The target is a phenol hydroxylase from Hyphomicrobiales, or possibly one domain of it: MHHANYPHQFDKEQPSHAFSIPREGELAKLFQQAFPEGYFDETHKEWRIDWDHTQFPDQGQRIEAFATAHDLEVLHRY

The starting binder is a nanobody of 114 residues: QVQLQESGGGLVQAGGSLRLSCAASGSLSSFNAMGWYRQAPGKQREFVAISNSVSTNYAGSVKGRFTISRDNAKNTVYLQMNSLEPEDTAVYYCNVRDGGDRYWGQGTQVTVSA

Backbone model:
């Protein structure tokens, strides 16, 4: 079985959500606790979560809860 | 740039255990995530487990039976699979996310016989 069917689709211009949080610090640690699938975008200096509700069905709930708990704006990236 | 090599797959009877390994070669930042996905014949690839430096997450179907762990010195992630069921039969793929880059392994077959 070849895995090539998925990597290209996952890597190409997926919608994502972001929070304007510094790369390090307490809030960054809390983000990483809430989103093991998240990553830091060095270009825009923000933590991002690629949208994938089929693989992570609770992702929207976690994003909303995190934004509310920390008084953050959810940024939408294309 | 980064290459992933899975190992540890095989044939096992139901109730048994296997431990998968995935070693990353090349340079990874300290803010990477490593995980496992699987694909059974005729089905879509599904999430199994993921770990970053802080936390982990599991698919509901494997929670309590599978444990993900990491050896950061070796850039290696492991999946300990206990209480295996025939429904766990699939090709298991390692995945690494490092910033905007995603890397996939070639897969290792796990077959659980009744």
């Amino acid at each position: 079985m070849h895995h090539a069917n998925y990597p290209h689709q996952f890597d190409k211009e997926q919608p994502s959500h972001a929070f304007s949080i510094p790369r390090e610090g307490e809030l960054a640690k809390l983000f990483q606790q809430a989103f093991p699938e998240g990553y830091f975008d060095e270009t825009h200096k923000e933590w991002r979560i690629d949208w994938d509700h089929t693989q992570f069905p609770d992702q929207g709930q976690r994003i909303e809860a995190f934004a509310t708990a920390h008084d953050l704006e959810v940024l939408h990236r294309y | 740039q980064v290459q992933l090599q899975e190992s540890g797959g095989g044939l096992v009877q139901a109730g048994g255990s296997l431990r998968l390994s995935c070693a990353a070669s090349g340079s990874l930042s300290s803010f990477n995530a490593m995980g496992w996905y699987r694909q059974a014949p005729g089905k879509q690839r599904e999430f199994v487990a993921i770990s970053n430096s802080v936390s982990t997450n599991y698919a509901g179907s494997v929670k309590g039976r599978f444990t993900i762990s990491r050896d950061n010195a070796k850039n290696t992630v492991y999946l300990q699979m206990n209480s295996l069921e025939p429904e766990d039969t699939a090709v298991y793929y390692c995945n690494v996310r490092d910033g905007g880059d995603r890397y996939w392994g070639q897969g290792t077959q796990v077959t659980v016989s009744a």

The site on the target includes an acidic group (Asp11, Asp41 and Asp50) around Tyr39, a patch formed by Arg23 and Trp47, and a surface running from Gln32 and Gln33 past Pro36 to Phe56 and Asp58. The binder meets these mainly with CDR3, CDR1 and CDR2, respectively. Numbering is sequential along each chain, not by an antibody scheme.

Nothing here is measured in a laboratory: the structures are predicted, and each effect is judged from how the model rates the interface. Each trial edits the best binder so far, called the parent.

## Trial 1: positions 54 and 102

Val54 to Trp with Arg102 to Tyr is predicted to impair binding severely, and both are discarded. In the parent, Val54 rests on target Gln32 and Gln33, while Arg102 forms salt bridges with target Asp11 and Asp50 and a hydrogen bond to the Phe10 backbone. The variant cannot be placed reliably. Lost charge is a plausible cause, but so is the bulk of tryptophan.

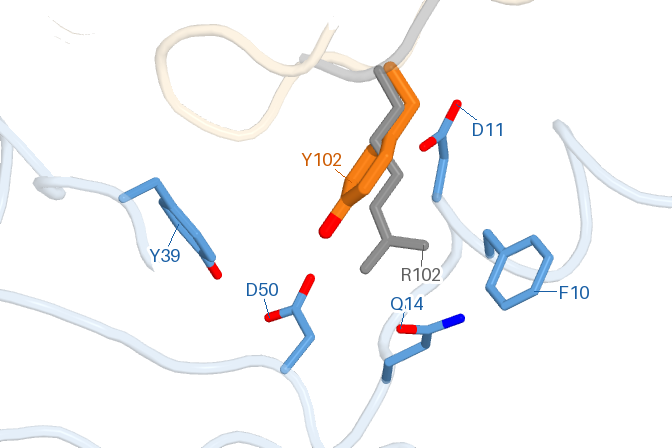
Arg102 (gray) to Tyr (orange), overlaid on the parent's pose, with target Phe10, Asp11 and Asp50 among the residues in blue. Each close-up shows one of several predicted models, with close polar atoms joined by dashes; only those that persist from model to model count as bonds in the text.

## Trial 2: positions 31 and 100

With Phe31 to Val and Gly100 to Pro, predicted binding is improved, and this variant becomes the parent. Phe31 lies against target Arg23 and Glu24, whereas the smaller valine keeps Arg23 and exchanges Glu24 for Trp47, a more natural partner for a nonpolar group. Pro100 only grazes target Tyr39 and Phe40, though it may stiffen CDR3. Either edit could be responsible.

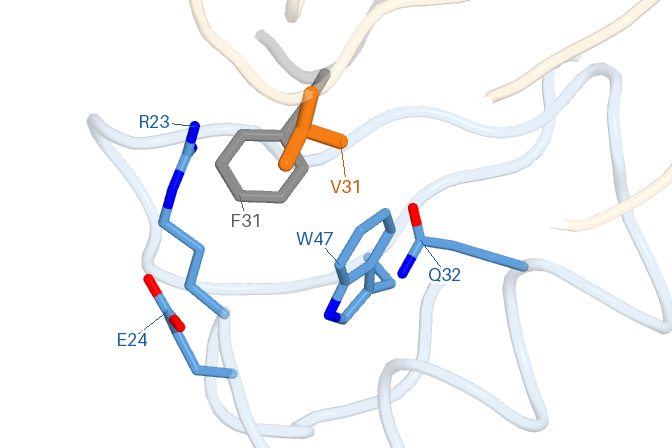
Phe31 to Val beside target Arg23, Glu24 and Trp47.

## Trial 3: positions 50, 55 and 57

Ile50 to Leu, Ser55 to Val and Asn57 to Ser leave predicted binding essentially unchanged, so the parent stays. Leucine covers target Pro36 and Glu37 as isoleucine does. Val55 gives up serine's hydrogen bonds to the target backbone at Gln32 and Gln33, but it and Ser57 settle against Pro36. The binder shifts and its Ser53 gains a hydrogen bond to target Gln32, so gains and losses may cancel.

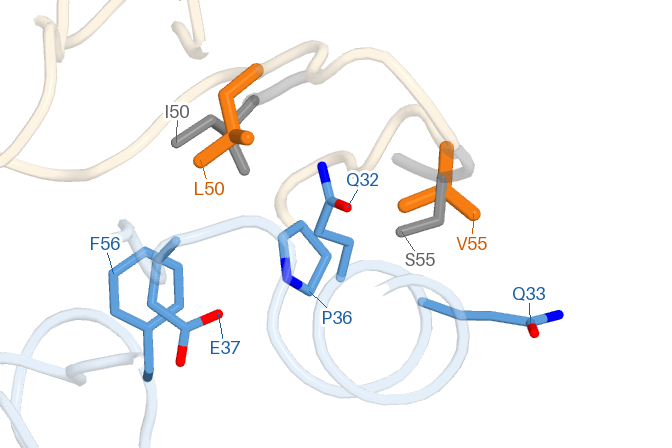
Ser55 to Val and Ile50 to Leu near target Gln32, Gln33, Pro36 and Glu37.

## Trial 4: positions 57 and 100

After Asn57 to Lys and Pro100 to Arg, the modelled interaction gets stronger, and both edits are kept. Two marginal contacts become salt bridges. Lys57 lies along target Pro36 and Phe56 to reach Asp58, while Arg100 lies against target Tyr39 and pairs with Asp41. These attractions appear to outweigh repulsion from nearby target Arg62 and Arg48, although the binder also moves, altering its CDR1 contacts.

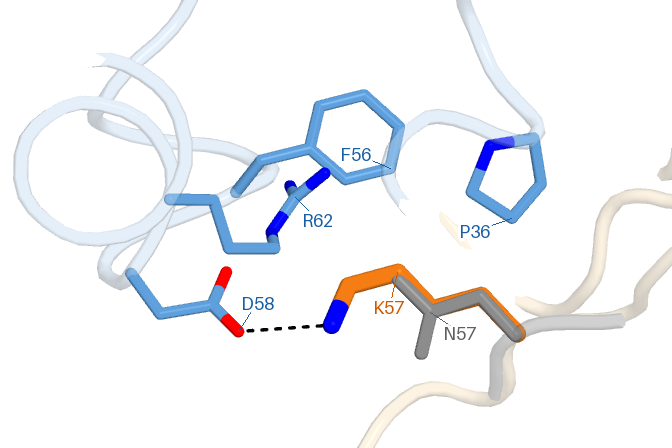
Asn57 to Lys among target Pro36, Phe56, Asp58 and Arg62.

## Trial 5: position 57

Returning Lys57 to Asn has a negative predicted effect, so lysine stays. Asparagine still meets target Pro36 but loses Phe56 and the Asp58 salt bridge. This single edit shows that Lys57 contributes in the model, probably through both reach and charge.

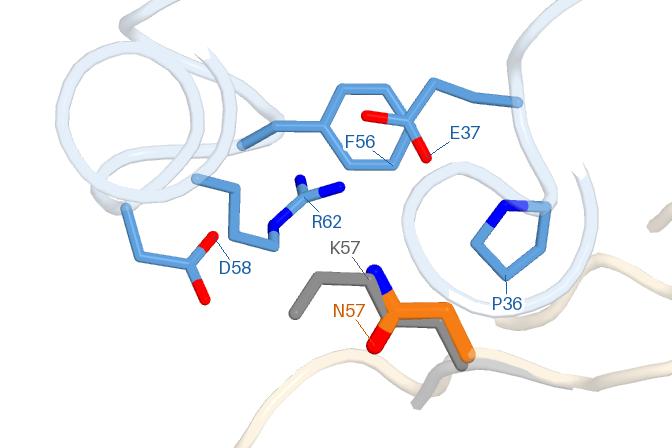
Lys57 to Asn with target Pro36, Phe56 and Asp58.

## Trial 6: position 102

Arg102 to Val sharply reduces predicted binding and is rejected. No dependable binding arrangement emerges. In this parent Arg102 only brushes target Pro7 and Asp11, so its contacts do not explain so large a loss. Its charge may matter near the acidic group even without a steady salt bridge.

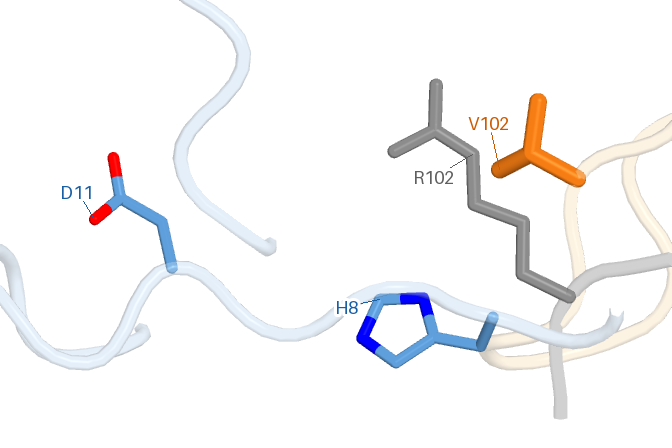
Arg102 to Val near target His8 and Asp11.

## Trial 7: positions 30, 55 and 56

Ser30 to Ile, Ser55 to Asn and Thr56 to Ser are together predicted to improve binding, and all three are carried forward. Their own contacts do not show why. Position 30 loses its hydrogen bond to target Arg23, position 55 keeps only the Gln33 bond of its two to the target backbone, and position 56 remains peripheral. The benefit may be indirect, since binder Val31, Asn52 and Arg102 now rest against target Trp47, Pro36 and Asp11, respectively.

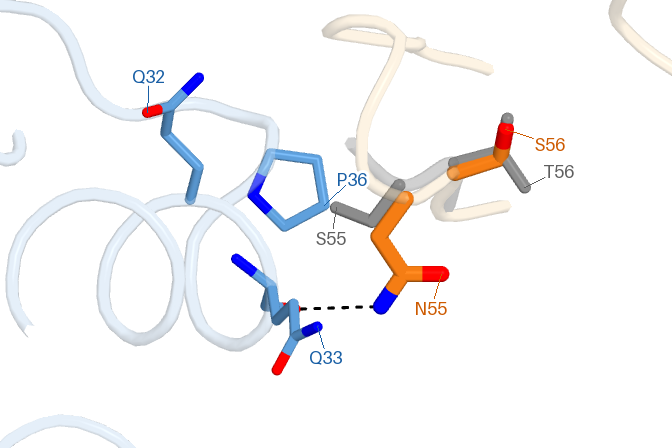
Ser55 to Asn and Thr56 to Ser beside target Gln32, Gln33 and Pro36.

## Trial 8: positions 97, 102 and 103

With Arg97 to Ser, Arg102 to Tyr and Tyr103 to Pro, the modelled interaction gets much weaker, and the parent is retained. The arginines' salt bridges to target Asp50 and Asp11 disappear. Pro103 finds target Tyr6, but the binder shifts and also loses its bridge to Asp58. Removing two positive charges is a likely cause, though proline could also distort the loop.

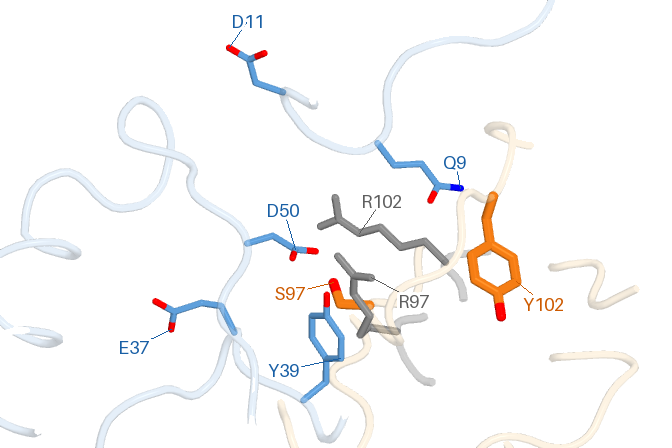
Arg97 to Ser and Arg102 to Tyr with target Asp11, Tyr39 and Asp50.

## Trial 9: position 99

Gly99 to Asp is predicted to impair binding and is not kept. Glycine makes little contact, whereas aspartate touches target Glu42 and hydrogen bonds to its backbone. However, binder Arg102 loses its packing against target Asp11. A negative charge near this acidic surface, or reduced loop flexibility, may cost more than the new bond provides.

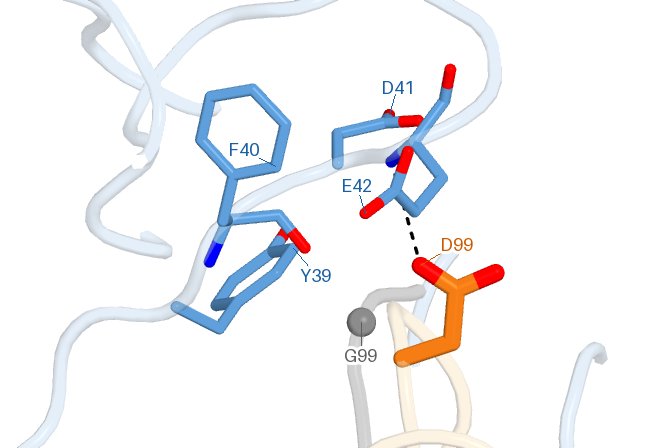
Gly99 to Asp alongside target Tyr39, Phe40, Asp41 and Glu42.

## Trial 10: position 31

For Val31 to Asp the predicted effect is positive, giving a new parent. Aspartate preserves valine's contact with target Trp47 and adds a salt bridge to Arg23, which also gains a hydrogen bond from binder Ser29. Unlike the aspartate at 99, this one has a positive partner, which probably accounts for the gain.

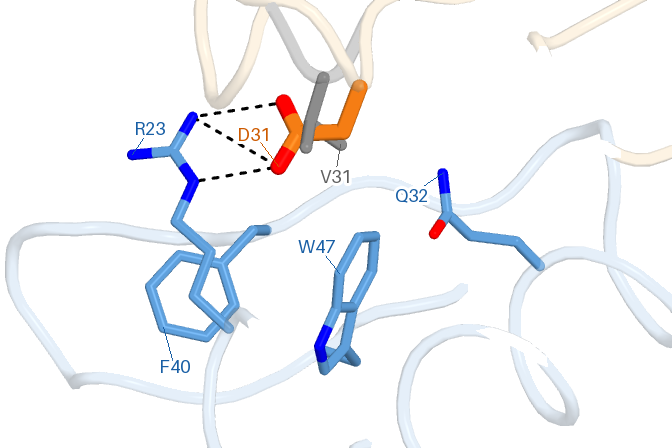
Val31 to Asp beside target Arg23 and Trp47.

## Trial 11: positions 99 and 100

Gly99 to Leu with Arg100 to Met greatly reduces predicted binding, and neither is adopted. Leucine reaches target Glu42 and methionine lies on Tyr39, but the Asp41 salt bridge is gone. Nonpolar contact seems a poor substitute for that pairing, although losing glycine may contribute.

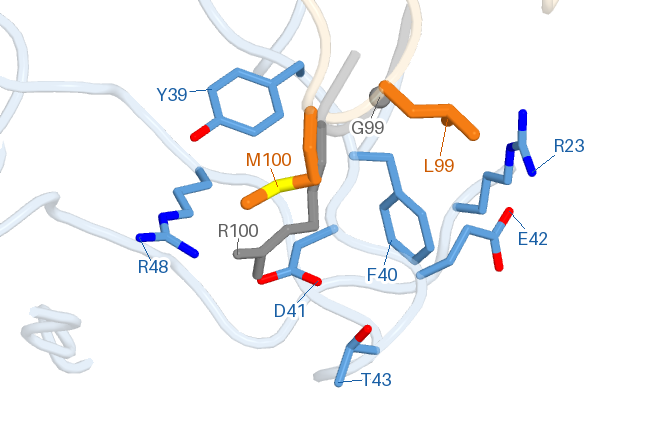
Arg100 to Met and Gly99 to Leu near target Tyr39, Asp41 and Glu42.

## Trial 12: positions 97, 99 and 100

Arg97 to Asp, Gly99 to Lys and Arg100 to Val have a strongly negative predicted effect and are dropped. The variant's placement is uncertain. Judging from the parent, the edits remove the partners of target Asp50 and Asp41 and put a like charge near Asp50. The added lysine evidently does not compensate.

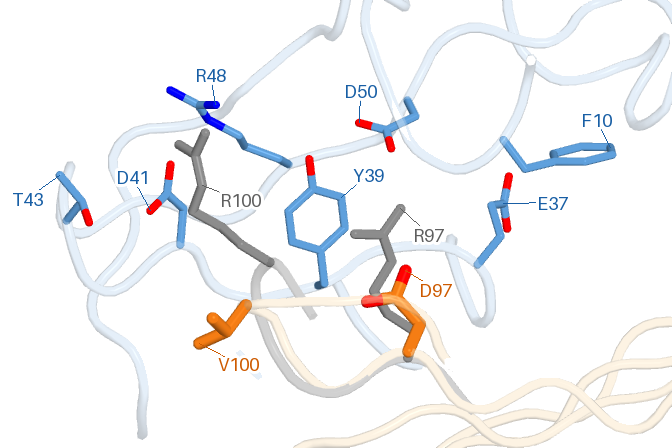
Arg100 to Val and Arg97 to Asp, overlaid on the parent's pose, with target Tyr39, Asp41 and Asp50.

## Trial 13: positions 50 and 97

Changing Ile50 to Asn and Arg97 to Asn makes the modelled interaction far weaker, so the parent stands. Ile50 normally covers target Pro36 and Glu37, and Arg97 lies on target Tyr39 while pairing with Asp50. Short, neutral and polar, asparagine seems unsuited to either role, but the variant yields no trustworthy complex and the two effects cannot be separated.

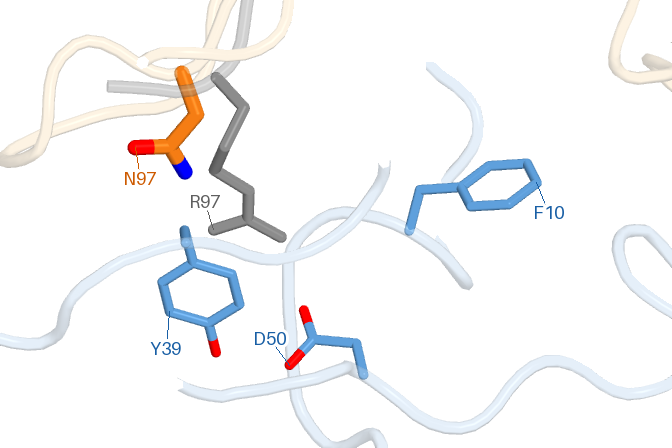
Arg97 to Asn, overlaid on the parent's pose, with target Phe10, Tyr39 and Asp50.

## Trial 14: positions 29, 99 and 100

Ser29 to Asp, Gly99 to Pro and Arg100 to Tyr are predicted to impair binding greatly and are set aside. Asp29 turns a hydrogen bond with target Arg23 into a salt bridge but approaches the like-charged Glu42. Pro99 meets target Tyr39 and Asp41, while Tyr100 trades the Asp41 salt bridge for a hydrogen bond to target Thr43. That trade may be the main cost, consistent with trial 11.

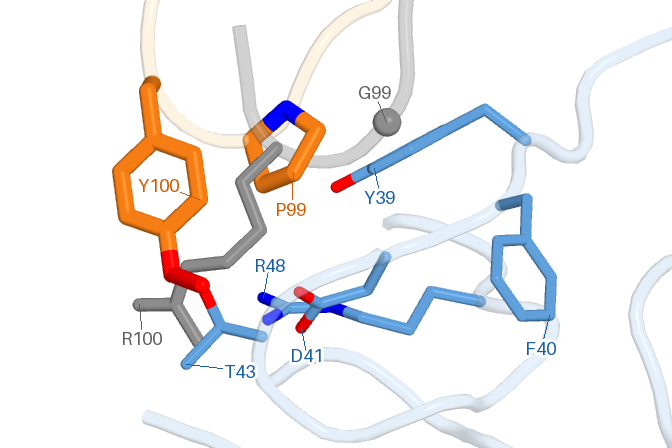
Arg100 to Tyr and Gly99 to Pro, with the parent overlaid on the new pose, near target Tyr39, Asp41 and Thr43.

## Trial 15: position 57

With Lys57 to His, predicted binding is reduced, and lysine is retained. Histidine keeps contact with target Pro36 and Phe56 but no longer touches Arg62 or pairs with Asp58. A new bridge from binder Arg100 to target Glu13 does not make up the difference. Together with trial 5, this suggests that position 57 needs charge as well as packing.

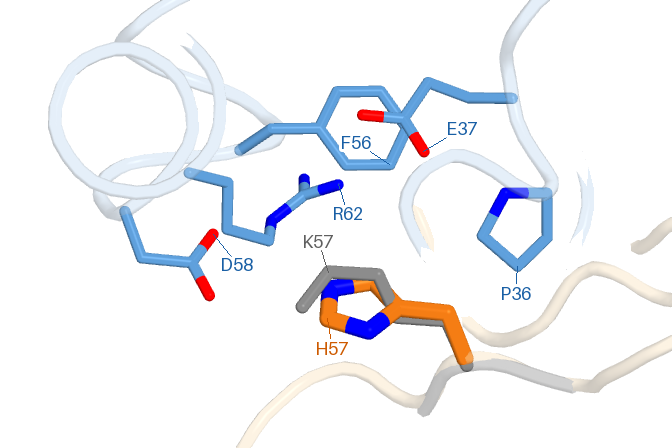
Lys57 to His among target Pro36, Phe56, Asp58 and Arg62.

## Trial 16: positions 29, 55 and 97

Ser29 to Gln, Asn55 to Thr and Arg97 to Tyr bring a steep fall in predicted binding and are rejected. The model cannot settle on a complex. The parent's hydrogen bonds to target Arg23 and Gln33 may suffer, and tyrosine cannot form the Asp50 salt bridge, a deficit shared by the other replacements of Arg97.

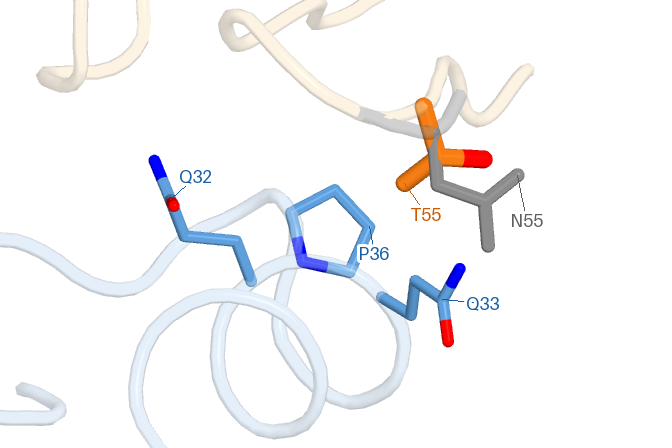
Asn55 to Thr beside target Gln32, Gln33 and Pro36.

## Trial 17: positions 31, 57 and 100

After Asp31 to Leu, Lys57 to Arg and Arg100 to Gly, the modelled interaction is much weaker, and the parent remains. Arg57 reproduces lysine's contacts, including the bridge to target Asp58. Leu31 nestles against target Arg23, Phe40 and Trp47 without a charge pair, and Gly100 cannot bridge to target Asp41. The two missing salt bridges probably dominate, even though binder Arg102 gains one with target Asp50.

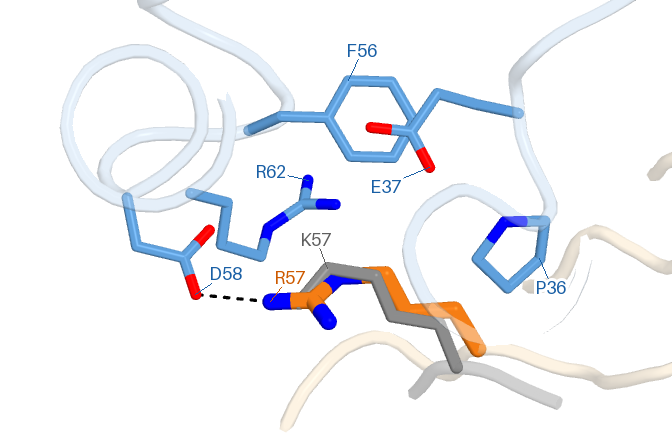
Lys57 to Arg with target Pro36, Phe56, Asp58 and Arg62.

## The resulting design and what the target favors

The best design comes from trial 10 and is predicted to bind far better than the start. It carries Ser30 to Ile, Phe31 to Asp, Ser55 to Asn, Thr56 to Ser, Asn57 to Lys and Gly100 to Arg.

Its sequence is: QVQLQESGGGLVQAGGSLRLSCAASGSLSIDNAMGWYRQAPGKQREFVAISNSVNSKYAGSVKGRFTISRDNAKNTVYLQMNSLEPEDTAVYYCNVRDGRDRYWGQGTQVTVSA

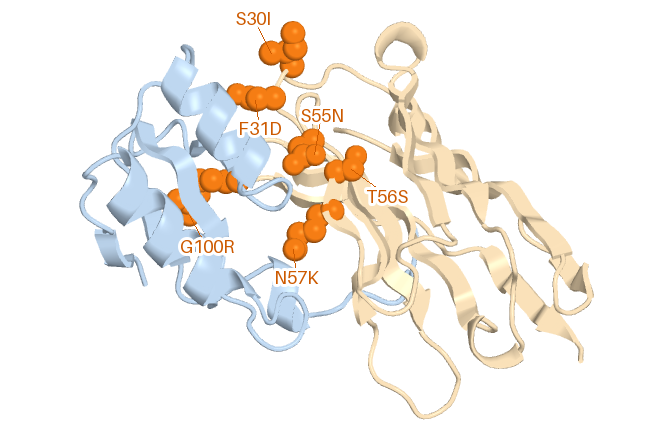
The final complex, with the target pale blue, the binder pale orange and side chains that differ from the start as orange spheres.

The predictions favor charges matched locally to the target. In CDR3, this means arginines at 97, 100 and 102, facing target Asp50, Asp41 and Asp11. Every variant that removes one fares much worse, although only Arg102 is tested alone. Position 57 favors a long, positive side chain that crosses target Pro36 and Phe56 to reach Asp58, while position 31 favors aspartate beside target Arg23.

Around these pairs, binder Phe47, Ile50 and Trp104 supply nonpolar contact with target Phe56, Pro36 and Phe10, and binder Asn52 and Asn55 hydrogen bond to the target backbone at Gln32 and Gln33. Their individual contributions are not isolated, and CDR2 tolerates some modest substitutions. The predictions argue for leaving glycine at 99, avoiding acidic residues in the part of CDR3 that meets the target's acidic group, and not trading these salt bridges for hydrophobic or aromatic contact.